# Side-chain replacements in a minibinder against hypoxia-inducible factor-proline dioxygenase

The target was hypoxia-inducible factor-proline dioxygenase, an oxygen-sensing enzyme that marks hypoxia-inducible factor for degradation. The site was a stretch of β-sheet rich in aromatic and aliphatic side chains, bordered by loops carrying charged residues.

Target sequence: MVACYPGNGTGYVRHVDNPNGDGRCVTCIYYLNQDWDAKVSGGILRIFPEGKAQFADIEPKFDRLLFFWSDRRNPHEVQPAYSTRYAITVWYFDADERARAKNLRSRRTSSPLTVRAAESSDSFRTA

Starting minibinder, 79 residues: LPELSDEELREIAEEVVEEQEEADEGEVIYVQEFEKEGDRTILRIDFPISGRRIEIALASDRSAIRLIEKILEAQIARR

Modelled complex:
């Protein structure tokens, strides 16, 4: 997913990408912002690893590649940004978890005739 | 520097994962950037909680990408 975030002082509140077993196991973010200075433009990704008092701050600098576990181990937020911020987000799936998640969706949305699976992509609009 | 085989890259990747586990960084992986030094590519890996950094000299950007893939594979296998 490629995202363009306007630099109007918005961020993203603290969240977990995959809190409920949707199959995502690794979040990969590639940053595209040349000459980014977080002291001026903000937009820091702050990660709060489970069980640690410390947090990790990652500036969205050009050509920076970031990986983290997508589940409840890594709650994170994006601090307010004051320049337009570009990023590519890709998720790696655990096959067994993804298959279980699809089976649960299938049971909730299938009719006895199973003519159409309603696969609307939920918004994976997290950081 | 000569290009490394897949076996050599996997060995380096396992060493990176072992260092990550020793540094208690298993939750977050951080790769900062590639730098050119002459005809070499320097892959820099930062572990943001411990502050530890690893720099690995590779023959090319392609070898750096291959190493990143091996590191990710090793991490997922240990999950």
């Amino acid at each position: 997913m490629v995202a363009c975030y306007p630099g109007n002082g918005t961020g993203y509140v603290r969240h977990v990408d995959n809190p409920n077993g949707d199959g995502r196991c690794v979040t990969c973010i590639y940053y595209l912002n040349q000459d980014w200075d977080a002291k001026v433009s903000g937009g820091i990704l702050r990660i709060f690893p489970e069980g640690k008092a410390q947090f990790a701050d990652i500036e969205p600098k050009f050509d920076r590649l970031l990986f983290f576990w997508s589940d409840r181990r890594n709650p994170h937020e994006v601090q307010p940004a004051y320049s337009t911020r570009y990023a590519i987000t890709v998720w790696y799936f655990d096959a067994d978890e993804r298959a279980r998640a699809k089976n649960l969706r299938s049971r909730r949305t299938s009719s006895p005739l199973t003519v159409r699976a309603a696969e609307s992509s939920d918004s994976f609009r997290t950081a | 520097l000569p290009e490394l085989s897949d076996e050599e890259l996997r060995e380096i990747a396992e060493e990176v994962v072992e260092e990550q586990e020793e540094a208690d960084e298993g939750e977050v992986i951080y790769v900062q950037e590639f730098e050119k030094e002459g005809d070499r590519t320097i892959l820099r890996i930062d572990f943001p909680i411990s502050g530890r950094r690893i720099e690995i000299a590779l023959a090319s950007d392609r070898s750096a990408i291959r190493l990143i893939e091996k590191i990710l594979e090793a991490q997922i296998a240990r999950r």

All structures described here, and every gain, loss or tie in binding, were computed rather than measured. Each design was built on the running best, initially the starting sequence, and compared with it.

## Ile29Gln

Ile29, in a binder loop, lay against target Phe67 and shared a backbone hydrogen bond with it. With glutamine there, the design was predicted to bind worse. The hydrogen bond survived, but the packing disappeared, as did a backbone bond between binder Glu27 and target Trp69. A polar amide probably suited this hydrophobic surface less well.

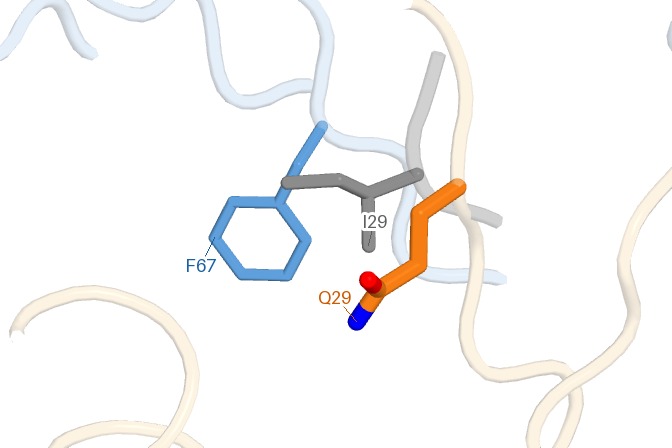
Ile29Gln beside target Phe67, with the old side chain in gray, the new one in orange and the target in blue. Dashes in these pictures mark polar contacts in a single prediction; the text goes by what most predictions agree on, which may be fewer bonds.

## Ile49Gln + Arg79Val

Binder loop residue Ile49 rested on target Pro49, Gln54, Phe55 and Ala56, while the terminal Arg79 touched target Trp69 and formed a salt bridge with Asp94. Computed binding went down sharply. The binder could not be placed reliably, so there were no new contacts to interpret. Removing a hydrophobic anchor, a charge pair or both may have been responsible.

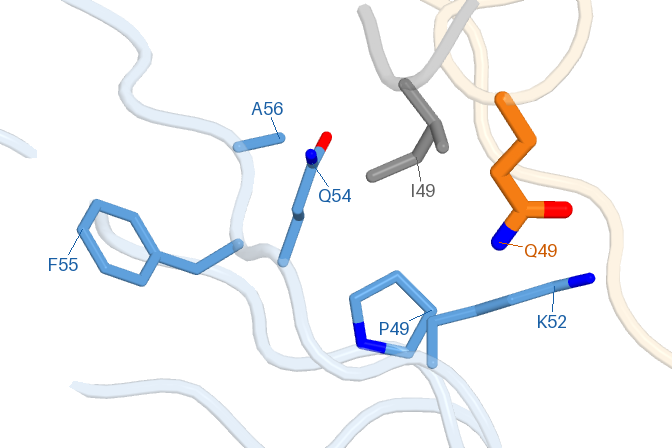
Ile49Gln with target Pro49, Lys52, Gln54, Phe55 and Ala56.

## Asp61Arg

Asp61, in the binder's second helix, had no consistent contact with the target. The arginine design came out far ahead in the prediction and became the running best.

Arg61 formed a salt bridge with target Asp63 and a hydrogen bond to target Tyr30. A long, positive side chain had replaced a short, negative one near a target carboxylate, which likely explained the gain. Elsewhere, binder Glu25 took over from Asp24 as the partner of target Lys52, and binder Gln32 gained a hydrogen bond to the backbone of target Leu65. Binder Glu27 now leaned on target Lys52 but gave up its bonds to Trp69 and Asn74.

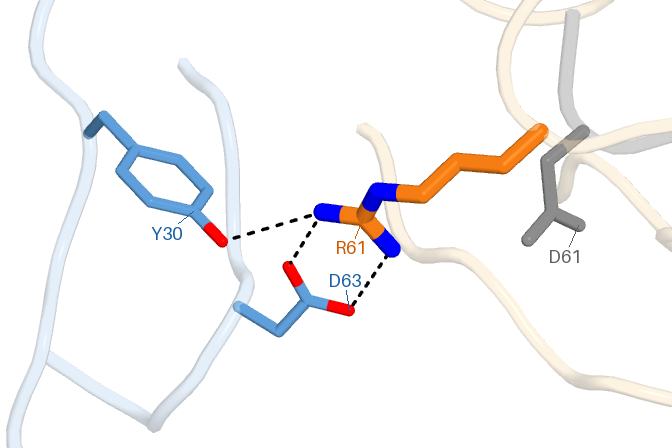
Asp61Arg with target Tyr30 and Asp63.

## Glu27Thr + Gln75Glu

In the binder loop, Glu27 lay against target Pro49 and Lys52; on the second helix, Gln75 touched target Trp69. The calculation disfavored this pair. Both new residues kept those contacts, and Thr27 added backbone hydrogen bonds to target Trp69 and Asn74. However, binder Glu25 lost its salt bridge, binder Tyr30 its packing against target Phe67, and binder Gln32 a bond to target Leu65. These losses may have outweighed the gains, though the comparison did not separate the two replacements.

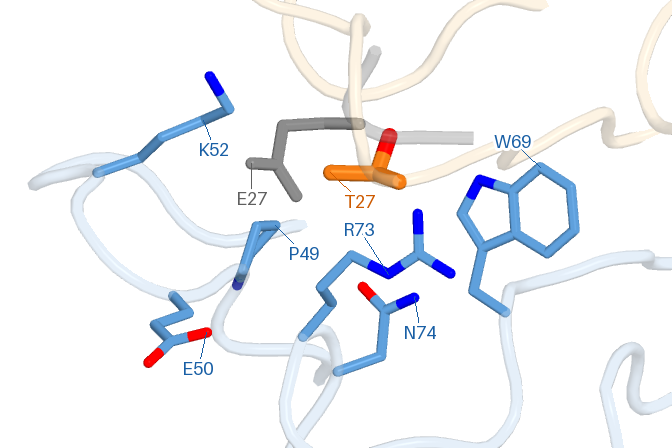
Glu27Thr with target Pro49, Glu50, Lys52, Trp69, Arg73 and Asn74.

## Tyr30Ile + Leu72Ile

Tyr30, in the binder's first strand, met target Phe67 through both packing and a backbone hydrogen bond. Leu72, on the second helix, covered target Val26, Phe67 and Tyr92. This design was predicted to bind much worse. Ile30 only grazed target Leu65 and Leu66, Ile72 no longer reached target Val26, and binder Gln32 lost contacts with target Leu65. Disturbed pairing between the binder and target strands seemed a plausible cause, although either replacement could have contributed.

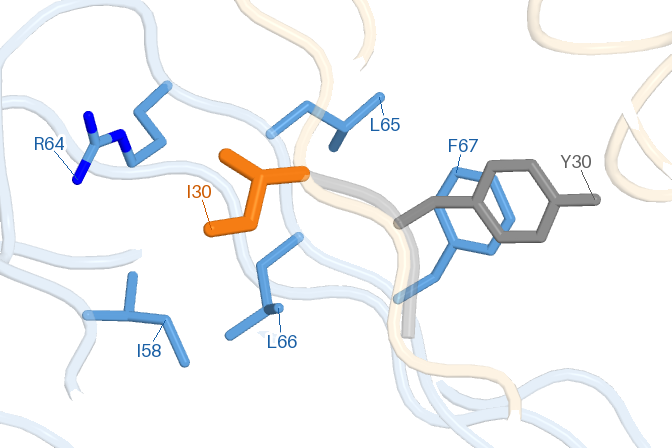
Binder Tyr30Ile with target Ile58, Arg64, Leu65, Leu66 and Phe67.

## Glu25Pro

Binder Glu25 reached from its loop to form a salt bridge with target Lys52. Proline was expected to reduce affinity. It made only marginal contact with that lysine, and binder Glu27 slipped off it too. The likely cost was losing a polar interaction with target Lys52 without supplying another.

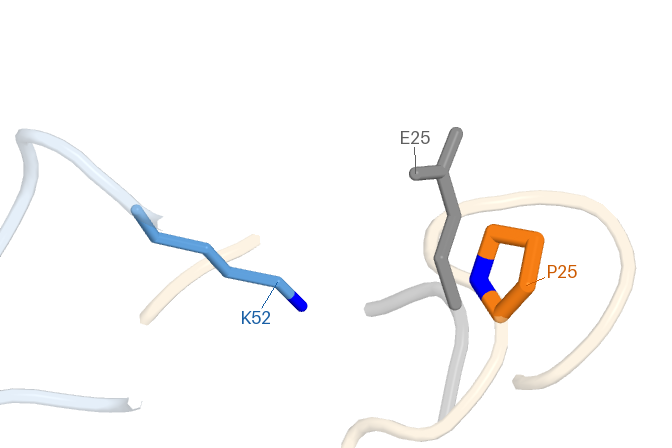
Glu25Pro beside target Lys52.

## Glu27Lys

This replacement reversed the charge of binder Glu27, which sat against target Pro49 and Lys52. Computed binding went down. Lys27 stayed on target Pro49 and made a backbone hydrogen bond to Asn74, but left Lys52. A positive side chain was probably unwelcome near the target's Lys52 and Arg73.

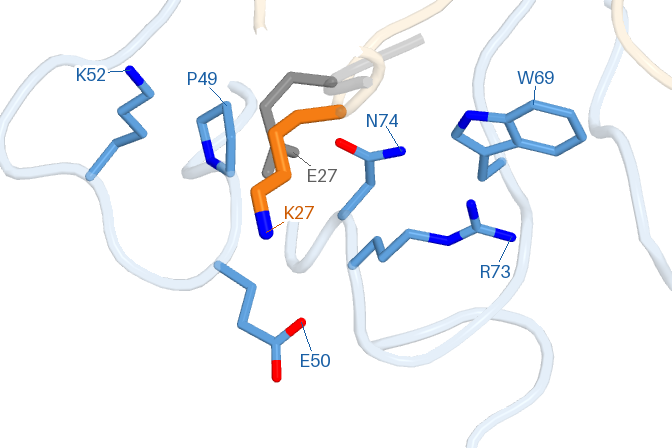
Glu27Lys with target Pro49, Glu50, Lys52, Trp69, Arg73 and Asn74.

## Arg61Lys + Arg79Met

Binder Arg61 engaged target Tyr30 and Asp63, while binder Arg79 engaged target Trp69 and Asp94. Replacing both left the design far behind in the prediction. Lys61 kept the salt bridge to target Asp63 but not the hydrogen bond to target Tyr30. Met79 still touched target Trp69 but could not pair with Asp94. Each position thus lost a polar interaction made by arginine's guanidinium group, and either loss might have mattered.

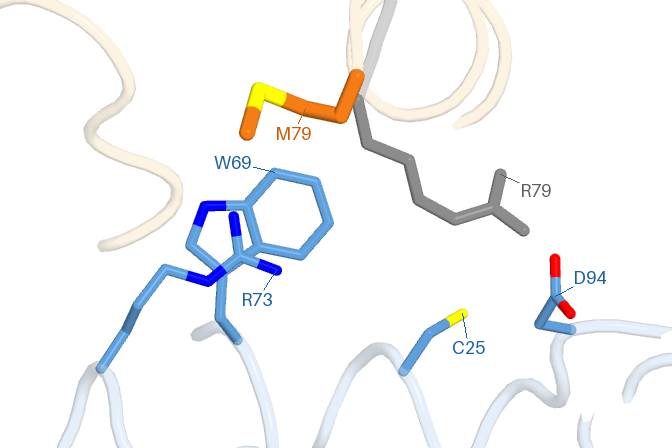
Arg79Met with target Cys25, Trp69, Arg73 and Asp94.

## Val28Trp + Ile29Phe

In the running best, binder loop residue Val28 touched target Trp69, and its neighbor Ile29 touched target Ile47 and Phe68. The aromatic pair was disfavored by the calculation. Trp28 spread over target Val26, Phe67, Phe68 and Trp69, while Phe29 met target Pro49, Ala56 and Phe68. Binder Gln32, however, lost a hydrogen bond to target Leu65. Despite the broader contact, the bulky rings may have shifted the adjoining strand.

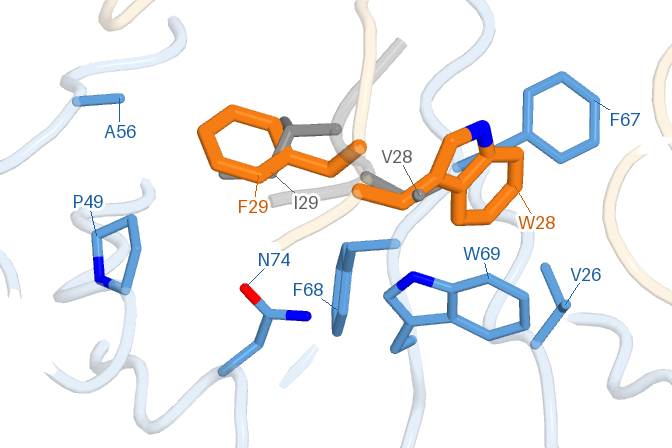
Val28Trp + Ile29Phe with target Val26, Pro49, Ala56, Phe67, Phe68, Trp69 and Asn74.

## Glu27Thr + Val28Gly

Binder Glu27 rested on target Pro49 and Lys52, and binder Val28 on target Trp69. Together, the replacements were expected to enhance affinity, and both joined Arg61 in the running best.

Thr27 preserved the packing and added a backbone hydrogen bond to target Asn74, whereas Gly28 hardly contacted the target. Binder Ile49 gained contact with target Phe55 and Ala56, and binder Ile68 with target Phe67, though these contacts had also appeared in disfavored designs. Glycine's flexibility may have let the loop settle with less strain, but its contribution was not isolated from threonine's.

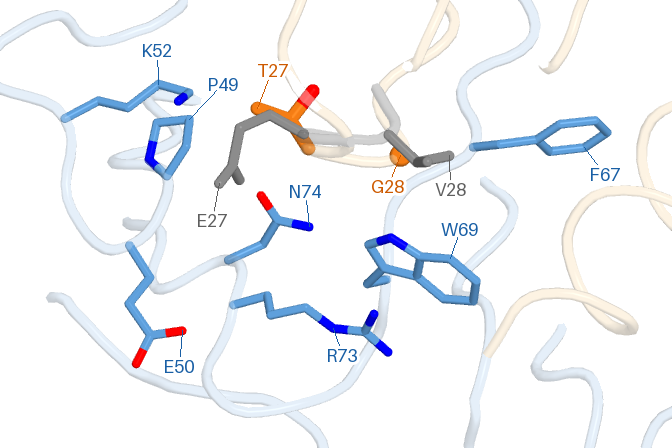
Glu27Thr + Val28Gly with target Pro49, Glu50, Lys52, Phe67, Trp69, Arg73 and Asn74.

## Gln32Met

Gln32, on the binder's first strand, lay against target Leu65 and Phe67 and bonded to the Leu65 backbone through both its main chain and its side chain. Methionine left computed binding about the same and was not retained. The side-chain hydrogen bond went, while the packing and backbone pairing remained, suggesting that the amide itself was dispensable.

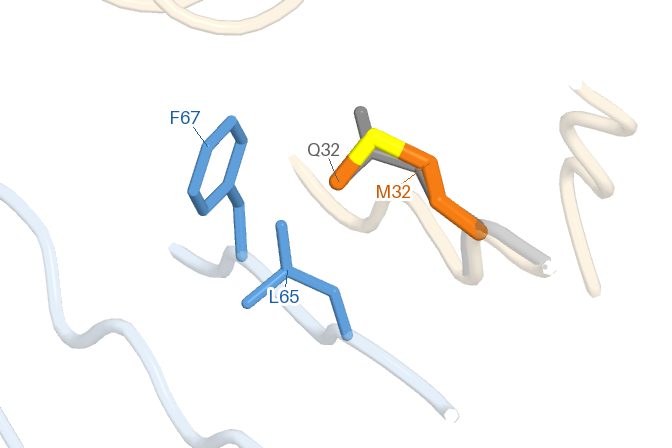
Gln32Met with target Leu65 and Phe67.

## Glu25Gln

Here the binder's Glu25, salt-bridged to target Lys52, became a neutral amide. The prediction was essentially a tie, and the running best stood. Gln25 lay against the lysine and hydrogen-bonded to it, apparently an adequate substitute for the charge pair.

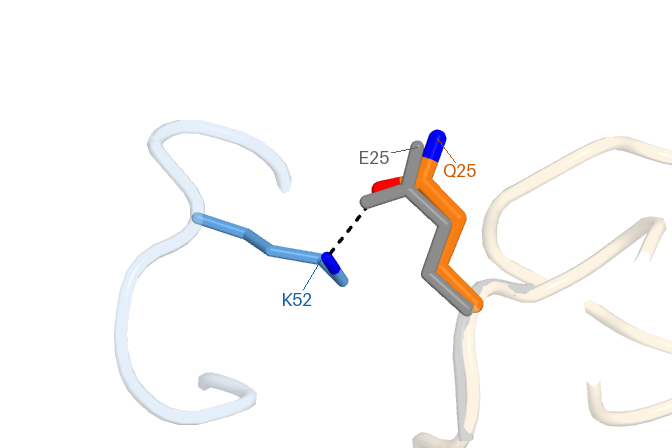
Glu25Gln beside target Lys52.

## Gln75Glu

Binder Gln75, which rested on target Trp69, was now replaced on its own. The design came out behind in the prediction. Glu75 still touched the ring, but backbone hydrogen bonds from binder Gly26 to target Trp69 and from binder Thr27 to target Asn74 were lost. Partly burying a carboxylate against an aromatic surface was probably costly, and may also have burdened Glu27Thr + Gln75Glu.

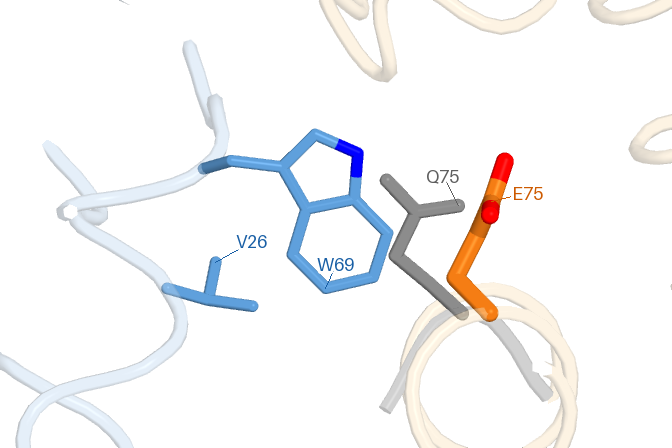
Gln75Glu with target Val26 and Trp69.

## Glu25Pro + Arg79Tyr

Binder Glu25 and Arg79 formed salt bridges with target Lys52 and Asp94, respectively, and the arginine also touched target Trp69. Computed binding went up, making this design the running best.

Tyr79 nestled among target Cys25, Trp69, Asp94 and Glu97, with a hydrogen bond to Glu97 and a backbone hydrogen bond to Arg73. This time, Pro25 bonded to target Lys52 through its backbone. Since proline alone had been disfavored, tyrosine's combination of ring and hydroxyl seemed the likelier source of the gain. The binder loop had changed in the meantime, however, so proline could also have helped.

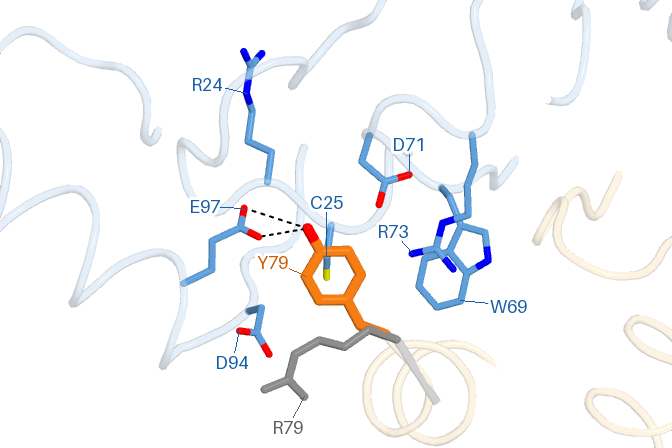
Arg79Tyr with target Arg24, Cys25, Trp69, Asp71, Arg73, Asp94 and Glu97.

## Gly28Leu

Binder Gly28 only brushed target Phe67, Phe68 and Trp69. The leucine design was predicted to bind worse. Leu28 packed against target Phe68 and Trp69 and made a backbone bond with the latter, while target Val26 exchanged binder Leu72 for binder Ile76. These contacts did not explain the decline; the loop may have preferred a conformation more accessible to glycine.

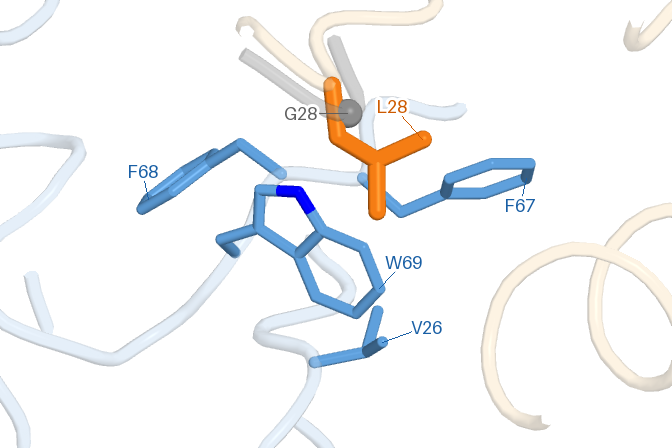
Gly28Leu with target Val26, Phe67, Phe68 and Trp69.

## Gly26Tyr + Leu72Val

Binder loop residue Gly26 made glancing contact with target Trp69 and Arg73, and binder Leu72 covered target Val26, Phe67 and Tyr92. The calculation showed no clear preference, so neither replacement was kept. Tyr26 leaned on target Arg73, and Val72 retained all of leucine's partners. Both changes may have been tolerated, or their effects may have cancelled.

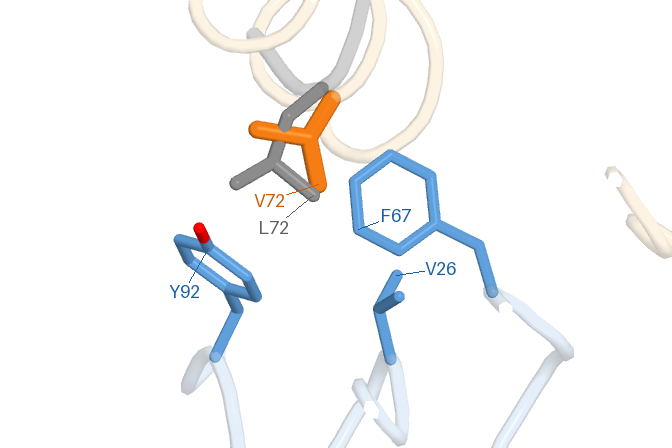
Leu72Val with target Val26, Phe67 and Tyr92.

## Gln32Val + Arg78Glu

Binder Gln32 bonded to target Leu65 and packed against it and Phe67, while Arg78, on the binder's second helix, scarcely reached target Trp69. Predicted affinity was about unchanged, and the running best stayed. Val32 kept the backbone bond to target Leu65 and the contact with Phe67, binder Phe34 now touched target Leu65, and Glu78 remained peripheral. As with methionine, preserved strand pairing appeared sufficient.

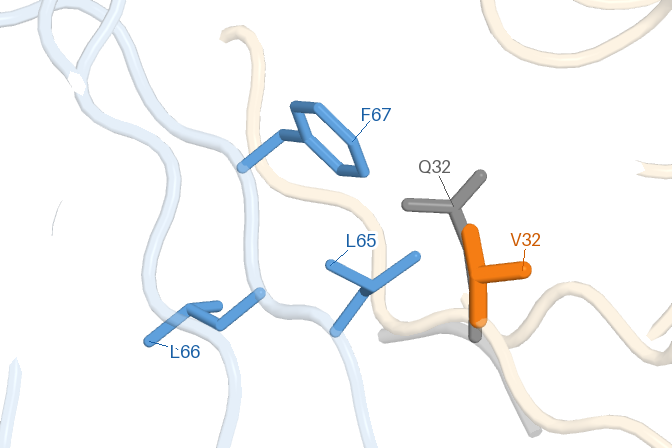
Gln32Val with target Leu65, Leu66 and Phe67.

## The best design overall

The best design carried Glu25Pro + Glu27Thr + Val28Gly + Asp61Arg + Arg79Tyr. It was predicted to bind far better than the start, and its interface was modelled with confidence.

Final sequence: LPELSDEELREIAEEVVEEQEEADPGTGIYVQEFEKEGDRTILRIDFPISGRRIEIALASRRSAIRLIEKILEAQIARY

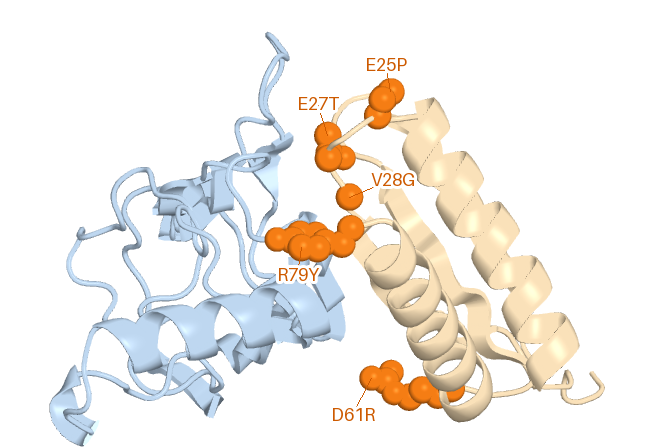
The final complex, with the target in pale blue, the binder in pale orange and side chains that differ from the start as orange spheres.

## What this target wants from a binder

The predictions favored a binder strand pairing through positions 30 and 32 with the backbone of target Phe67 and Leu65. Position 32 accepted glutamine, methionine or, in a paired replacement, valine. Hydrophobic side chains surrounded this strand: binder Ile29 on target Ile47, binder Ile49 on the target patch around Phe55, and binder Ile68, Leu72 and Ile76 across target Leu65, Phe67, Val26 and Tyr92.

At the edges, the clearest predicted gain from a single replacement came from arginine at binder position 61, facing target Asp63 and Tyr30. The calculation also favored binder Thr27 together with Gly28, and binder Tyr79 together with Pro25. Position 25 fared best when it offered target Lys52 a salt bridge or hydrogen bond.

On the binder, the predictions argued against glutamine at 29, lysine at 27, glutamate at 75 and bulk at 28. The paired replacements that removed Ile49, Tyr30 or Arg61 were strongly disfavored, though their partner replacements may have shared the blame. Additional contact alone was no assurance of better computed binding.